# Mutations in a minibinder against 5-hydroxyisourate hydrolase

The target is bacterial 5-hydroxyisourate hydrolase.

Target sequence: MTRLSTHVLDQRNGKPAAGVLVTLTRVGDPEPIARLRTNADGRLDAPLLEEGEGGTYQLEFEVKDYFEASGVSSPFLDRVPVQVTLAATESYHVPLLITPWSYSVYRGS

Starting binder sequence: SNLSREEKRELMFRYLALLHAALQDPSIKLSKEIVDLAEEYAEEFIGTKDDDYAHLTLRFVREYRAQN

Co-folded model of the target and the binder:
């Protein structure tokens, strides 16, 4: 069974991104598996995926709403999709670093 | 340093963001002191709840030094 976590860093302001809406879906299934907001540490208080099947999943991060709620204009990036393939027996941590104009995604440790 | 643990944590986040920006834009140059402080503060959080941020910071320190 596979496990998925994330954290979001606000690269523009040099701090964890609190209040980012993250939606997880499995590719081919429109029903969201999870829909959570990041906490003060830029992490989720509940697992996105704790005991999931292997397969292809998509995280979607509401980056524009985050920046605009914090008073920062975000005219370029909107929702940021990250599509990943997860093996059935591994744990994945997928940090996202964001500005209004760019994002970087990593597989962490 | 006389900084509290929380102050060091906040600086680690700022240094992580700064290192990342410098890795993406060669015109951004960081002083040796800033890079050394980023390493020092990140090392303090290895094995804590902030281990993920600490390891990413240390990765970017290594990448920055290799390029500069």
């Amino acid at each position: 069974m596979t496990r998925l976590s994330t954290h979001v860093l606000d690269q523009r302001n040099g701090k964890p991104a609190a209040g980012v809406l993250v939606t997880l879906t499995r590719v081919g299934d429109p029903e969201p598996i999870a829909r959570l907001r990041t906490n003060a540490d830029g992490r989720l208080d509940a697992p996105l995926l704790e005991e999931g099947e292997g397969g292809t999943y998509q995280l979607e991060f509401e980056v524009k709403d985050y920046f605009e709620a914090s008073g920062v204009s975000s005219p370029f990036l909107d929702r940021v999709p990250v599509q990943v393939t997860l093996a059935a027996t591994e744990s994945y941590h997928v940090p996202l670093l964001i500005t209004p104009w760019s994002y970087s995604v990593y597989r962490g440790s | 340093s006389n900084l509290s643990r929380e102050e060091k944590r906040e600086l680690m986040f700022r240094y992580l963001a700064l290192l990342h920006a410098a890795l993406q834009d060669p015109s951004i140059k960081l002083s040796k002191e800033i890079v050394d402080l980023a390493e020092e503060y990140a090392e303090e959080f290895i094995g804590t709840k902030d281990d993920d941020y600490a390891h990413l910071t240390l990765r970017f320190v290594r990448e920055y030094r290799a390029q500069n």

All structures and binding effects described here are computed predictions, not measurements.

1. The first mutant combines Arg9→Gly, Glu10→Gln and Ala17→Arg in binder helix 1. Originally, Arg9 forms a salt bridge with target Asp41, Glu10 grazes target Gly14, and Ala17 rests against target Gln11. Predicted affinity turns out lower, so the starting design remains the running best. No reliable binding mode emerges, and the three effects cannot be separated.

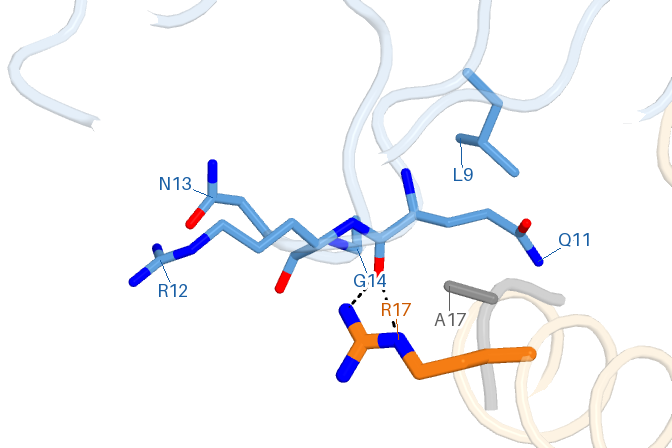
Ala17→Arg near target Leu9, Gln11 and Gly14, with the old side chain gray, the new one orange and target residues blue. In every panel, a dashed line is a polar contact in that particular model; the text counts only contacts that most of the models share.

2. Leu16→Glu replaces a helix 1 contact with target Leu9, while Asp50→Glu lengthens a loop residue paired with target Arg43. Next to the running best, this mutant is predicted to bind worse. Its placement is uncertain, but a charge beside a leucine may be costly.

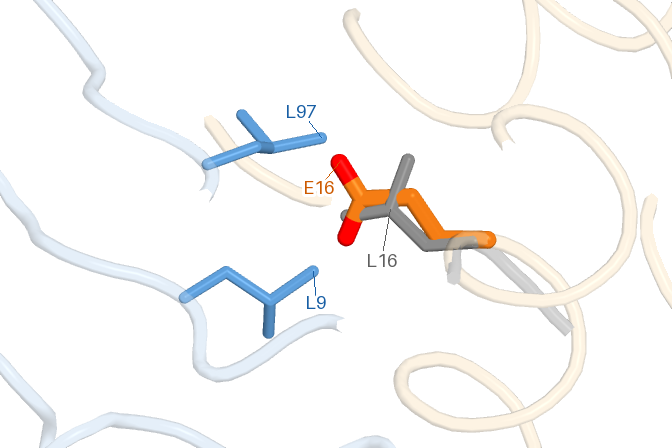
Leu16→Glu, overlaid on the earlier pose, with target Leu9 and Leu97.

3. Arg9→Glu accompanies His20→Glu in helix 1. Arg9 pairs with target Asp41 but lies near the like-charged target Arg43; His20 hydrogen-bonds to target Gln11, Ser104 and Tyr106. Modeling suggests that the binder roughly retains its affinity, and the running best stands. Glu20 keeps the bonds to Ser104 and Tyr106, whereas Glu9 finds no stable partner. New packing of binder Phe13 against target Gly14 and Lys15 may help offset the lost contacts.

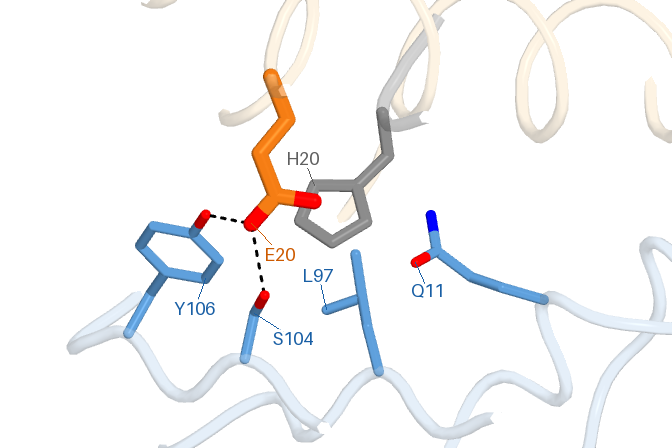
His20→Glu with target Gln11, Leu97, Ser104 and Tyr106.

4. Asp52→His and Arg59→Tyr alter helix 3. Asp52 hydrogen-bonds to target His7 and His93 and pairs with target Arg43, while Arg59 brushes target Tyr106 and Arg107. Computed affinity falls. No dependable complex is obtained, though losing a carboxylate suited to those histidines and Arg43 is a plausible cause.

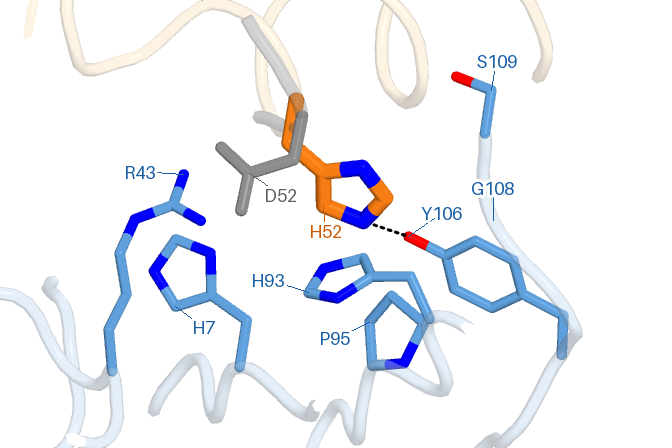
Asp52→His with target His7, Arg43, His93 and Pro95.

5. Asp52→Glu, Tyr53→Arg and His55→Tyr also lie in helix 3. Beside the polar network of Asp52, Tyr53 lies against target His7, Leu9 and Arg43 and bonds to the target Asp41 backbone; His55 only skims target Ser109. The mutant is expected to bind worse than the running best. Its geometry is unresolved, but Arg53 could be repelled by target Arg43.

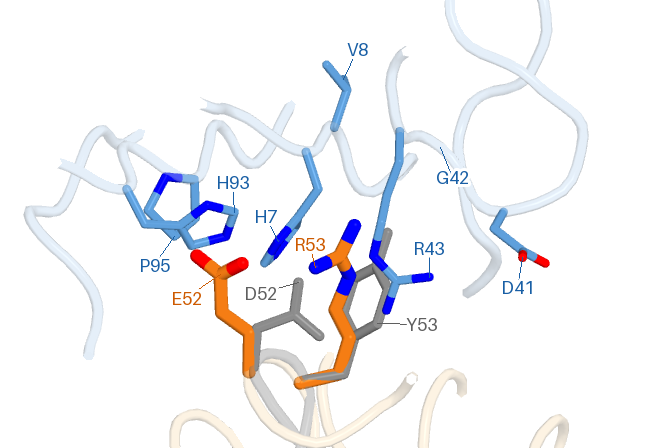
Tyr53→Arg and Asp52→Glu, overlaid on the earlier pose, with target His7, Asp41, Arg43 and His93.

6. Arg9→Ser and Leu16→Phe change the helix 1 partners of target Asp41 and Leu9, respectively. In the model, the binder loses affinity. It adopts no convincing pose, so crowding by the larger ring is only a conjecture.

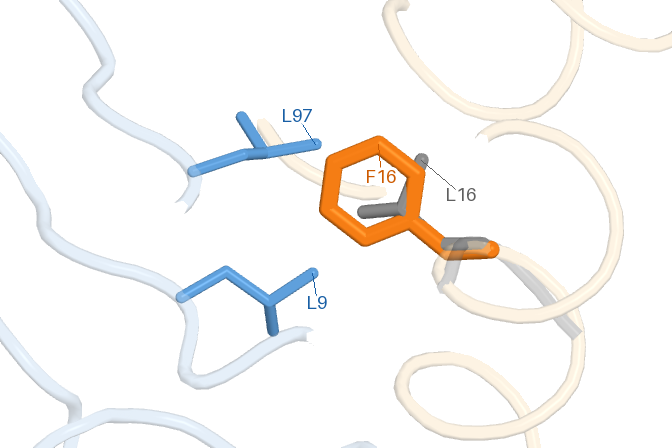
Leu16→Phe, overlaid on the earlier pose, with target Leu9 and Leu97.

7. Lys49→Tyr is paired with Leu56→Val. In the loop, Lys49 forms a salt bridge with target Asp41 and a backbone hydrogen bond to target Arg43; in helix 3, Leu56 just reaches target Pro95 and Leu97. Predicted affinity is lower. The new contacts cannot be established, and either the lost charge or the shorter side chain could contribute.

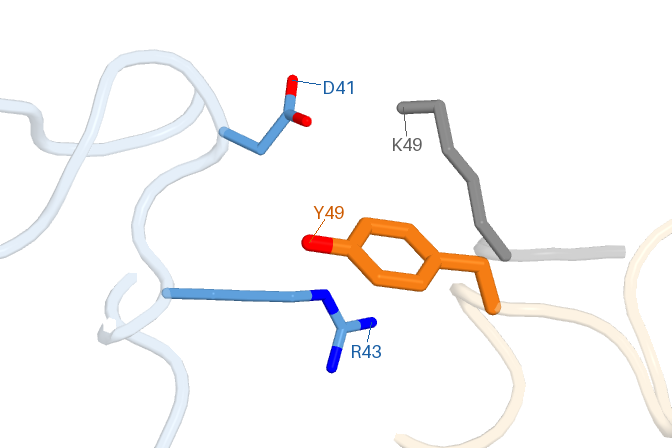
Lys49→Tyr with target Asp41 and Arg43.

8. Lys49→Tyr is now made alone, replacing the same partner of target Asp41. Relative to the running best, modeled binding is worse. Although no pose can be trusted, this mutation is sufficient for a loss, probably because tyrosine cannot complement the aspartate's charge.

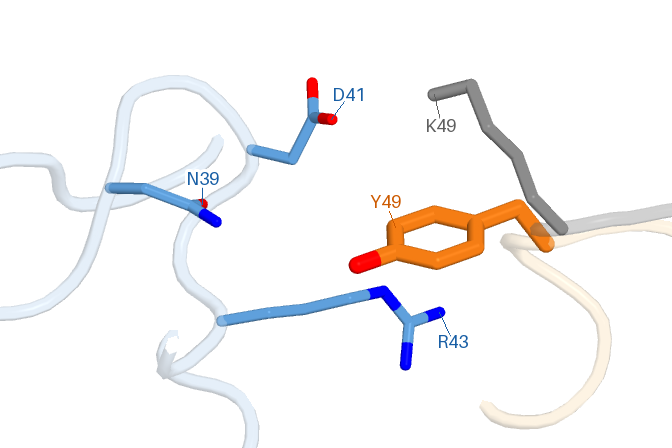
Lys49→Tyr with target Asn39, Asp41 and Arg43.

9. Tyr53→Gln exchanges the ring lying against target His7, Leu9 and Arg43 for a flexible amide. Modeling indicates a loss of affinity. The complex is poorly defined, but glutamine likely offers too little nonpolar surface for this patch.

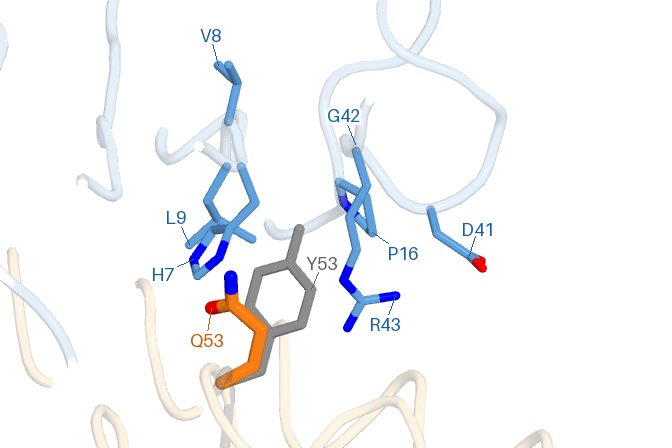
Tyr53→Gln, overlaid on the earlier pose, with target His7, Leu9, Asp41 and Arg43.

10. Leu56→Ile and Phe60→Glu come together in helix 3. Leu56 has marginal contact with target Pro95 and Leu97, and Phe60 covers target Leu97 and Tyr106. Predicted affinity turns out higher, and this mutant becomes the running best. Ile56 packs against Pro95 and Tyr106, Glu60 hydrogen-bonds to Tyr106, and binder Asp51 gains a bond to target Ser109, although helix 1 loses some hydrogen bonds. The branching of isoleucine may fit this strand surface better, but neither mutation is tested alone.

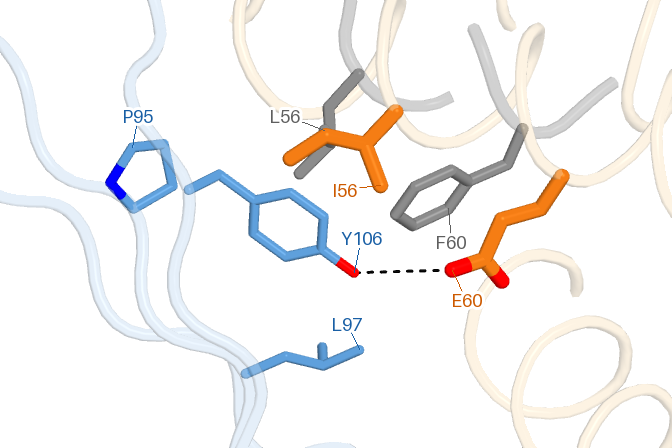
Leu56→Ile and Phe60→Glu with target Pro95, Leu97 and Tyr106.

11. Ile56→Phe enlarges the side chain seated on target Pro95 and Tyr106. Next to the running best, the mutant is predicted to bind worse. Phe56 trades Pro95 for target Leu97, while binder His20 loses its contacts with target Leu97 and Ser104, suggesting that the ring crowds it out.

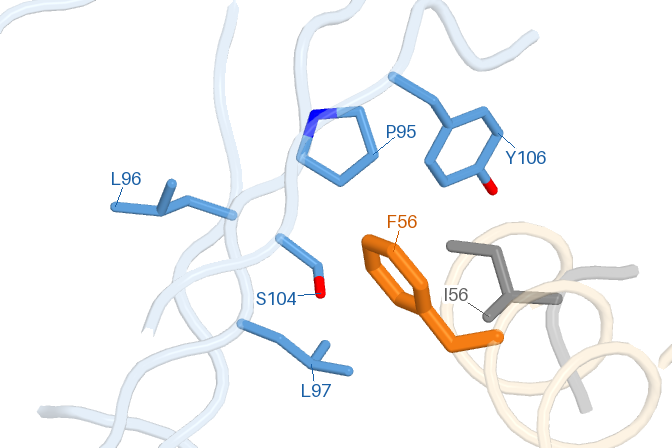
Ile56→Phe with target Pro95, Leu97, Ser104 and Tyr106.

12. Ala21→Gly, Lys49→Ile and Asp52→Gly span helix 1, the loop and helix 3. Ala21 grazes target Gln11, Lys49 engages target Asp41 and Arg43, and Asp52 bonds to target His7 and His93. Modeling suggests a large loss of affinity. No credible pose remains; removing both charged groups may be responsible, and glycine can also destabilize helices.

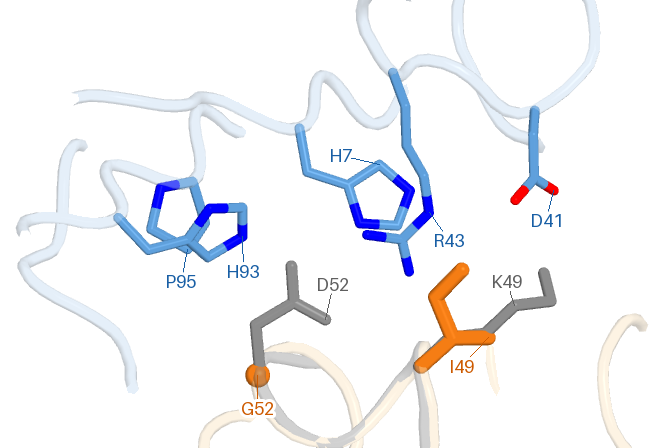
Asp52→Gly and Lys49→Ile, overlaid on the earlier pose, with target His7, Asp41, Arg43 and His93.

13. The mutations are Phe13→Tyr, Ala17→Arg and Ile56→Val. Phe13 contacts target Leu9 and Pro16, Ala17 meets target Gln11, and Ile56 sits on target Pro95 and Tyr106. Computed affinity drops sharply. There is no reliable structure to explain this. Arg17 also occurs in mutant 1 and may be too bulky, but it is never isolated.

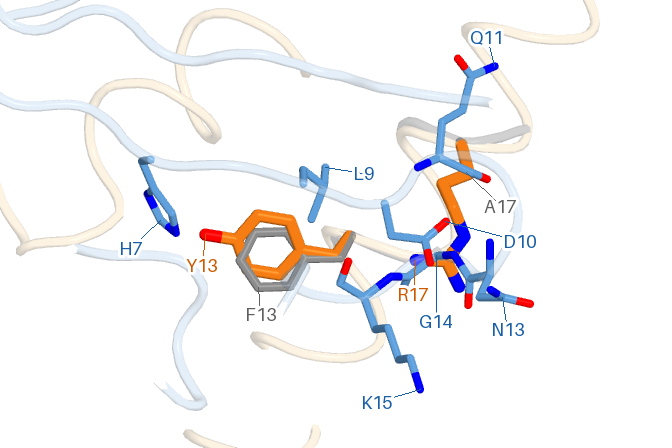
Phe13→Tyr and Ala17→Arg, overlaid on the earlier pose, with target Leu9, Gln11, Gly14 and Lys15.

14. Arg9→Leu and Lys49→Thr replace the binder residues that form salt bridges with target Asp41. The mutant is expected to bind far worse than the running best. Its orientation is undetermined, but the result agrees with mutant 8 in suggesting that Asp41 needs positive charge nearby.

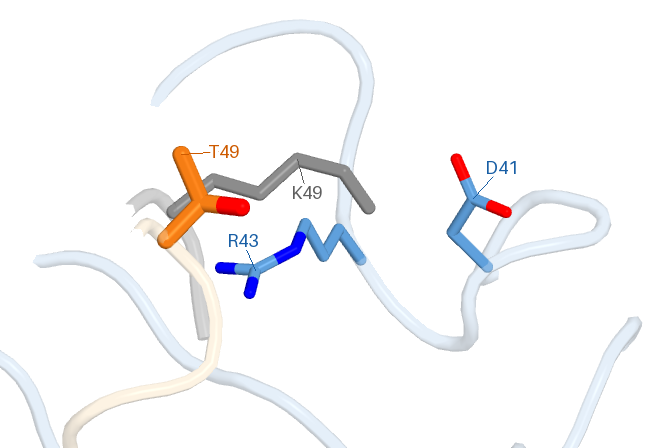
Lys49→Thr with target Asp41 and Arg43.

15. Tyr53→Ile replaces a residue that, in the running best, contacts target His7, Leu9 and Pro95 and hydrogen-bonds to the target backbone. Modeling suggests that the binder gains affinity, and the mutation is carried forward. Ile53 still packs against His7 and Leu9, binder Asp52 regains its salt bridge with target Arg43, and binder Ile56 reaches target Leu97. Unlike glutamine, a compact hydrophobic residue may preserve packing while letting its neighbors settle.

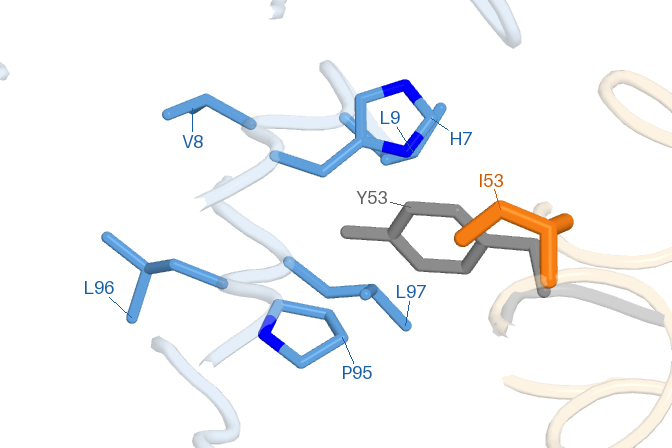
Tyr53→Ile with target His7, Leu9, Pro95 and Leu97.

16. Arg14→Lys and Leu18→Gln in helix 1 join the reversion Glu60→Phe. Arg14 lightly touches target Gly14, Leu18 has no persistent target contact, and Glu60 bonds to target Tyr106. Predicted affinity rises, making this the running best. Lys14 packs against Gly14 and bonds to the target Asn13 backbone, Phe60 again covers target Leu97 and Tyr106, and Gln18 remains unengaged. Binder His20 also recovers its bond to target Gln11. Lys14 and Phe60 are plausible contributors, though no single mutation can be credited.

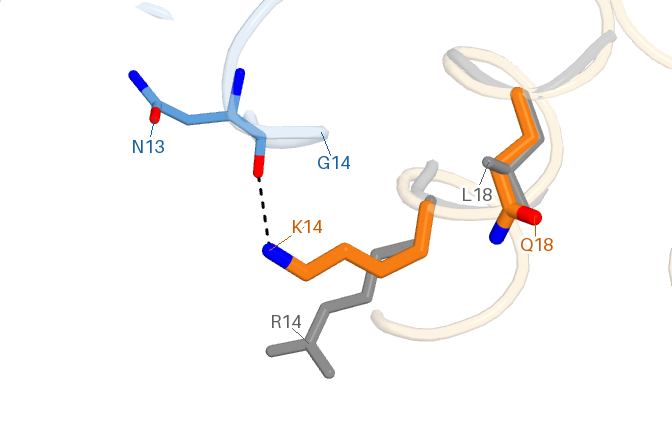
Arg14→Lys and Leu18→Gln with target Asn13 and Gly14.

17. Phe13→Ile is combined with Ile53→Trp. Phe13 lies against target Leu9, Lys15 and Pro16, and Ile53 against target His7 and Leu9. Compared with the running best, modeled binding is much worse. Trp53 bonds to His7 and touches more of the target, but Ile13 misses Pro16 and binder Lys14 loses target Asn13 and Gly14. The bulky indole may displace helix 1, or the smaller Ile13 may anchor it poorly.

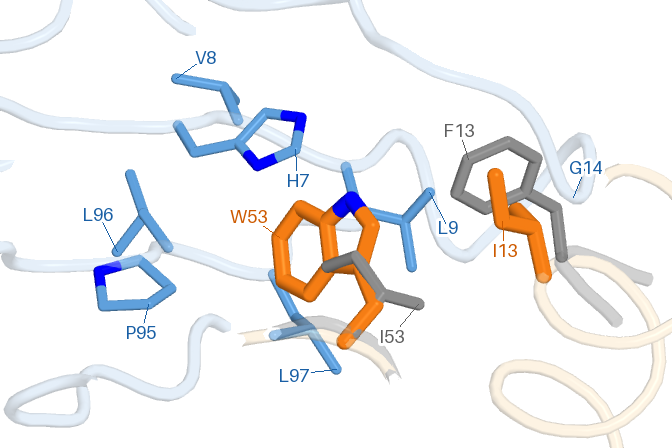
Ile53→Trp and Phe13→Ile with target His7, Leu9, Gly14, Pro95 and Leu97.

18. Arg59→Trp changes a helix 3 residue resting on target Tyr106. The binder is predicted to lose affinity, and the mutation is not kept. Trp59 maintains that contact, while binder Phe13 loses target Lys15; these small differences do not clearly explain the result.

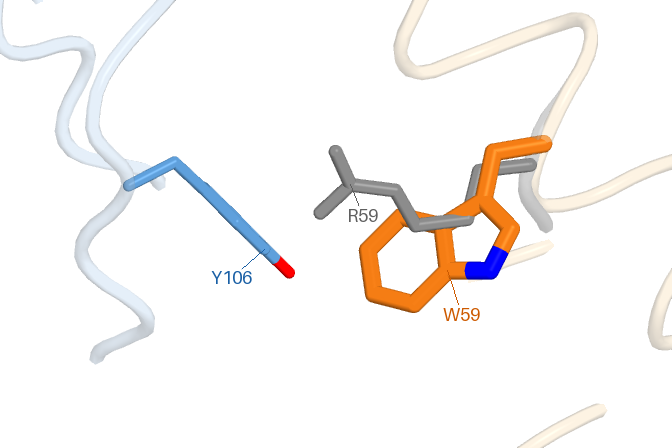
Arg59→Trp with target Tyr106.

The overall best design is mutant 16, which is predicted to bind far better than the starting design. Its net mutations are Arg14→Lys, Leu18→Gln, Tyr53→Ile and Leu56→Ile.

Final binder sequence: SNLSREEKRELMFKYLAQLHAALQDPSIKLSKEIVDLAEEYAEEFIGTKDDDIAHITLRFVREYRAQN

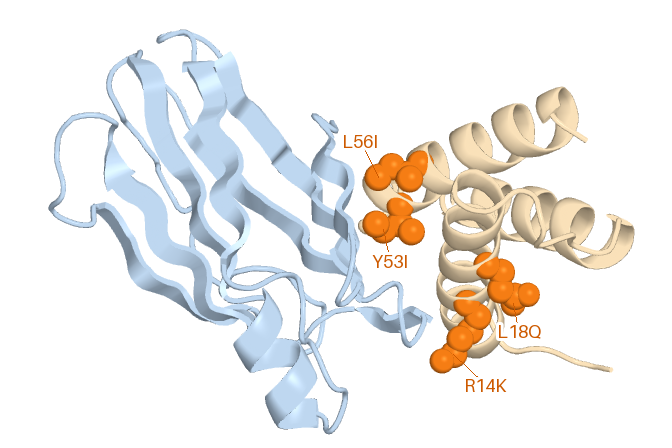
The final complex, with the target pale blue, the binder pale orange and side chains that differ from the start as orange spheres.

The predictions favor a binder that covers the target's strands with well-fitted hydrophobic side chains: Phe13 on target Leu9, Lys15 and Pro16, Ile53 on target His7 and Leu9, and Ile56 and Phe60 across target Pro95, Leu97 and Tyr106. Around this patch they favor complementary charges, with Lys49 and the seemingly more replaceable Arg9 facing target Asp41, and Asp50 and Asp52 facing target Arg43. Hydrogen bonds complete the interface, from Asp52 to target His7 and His93, from His20 to target Gln11 and Ser104, and from Lys14 to the target Asn13 backbone.

Single mutations argue against tyrosine at binder position 49, glutamine at 53, phenylalanine at 56 and tryptophan at 59. Combined mutations argue, less firmly, against replacing Asp52 or Phe13 and against arginine at 17 or tryptophan at 53. Overall, predicted binding benefits more from close fit and matched charge than from added bulk.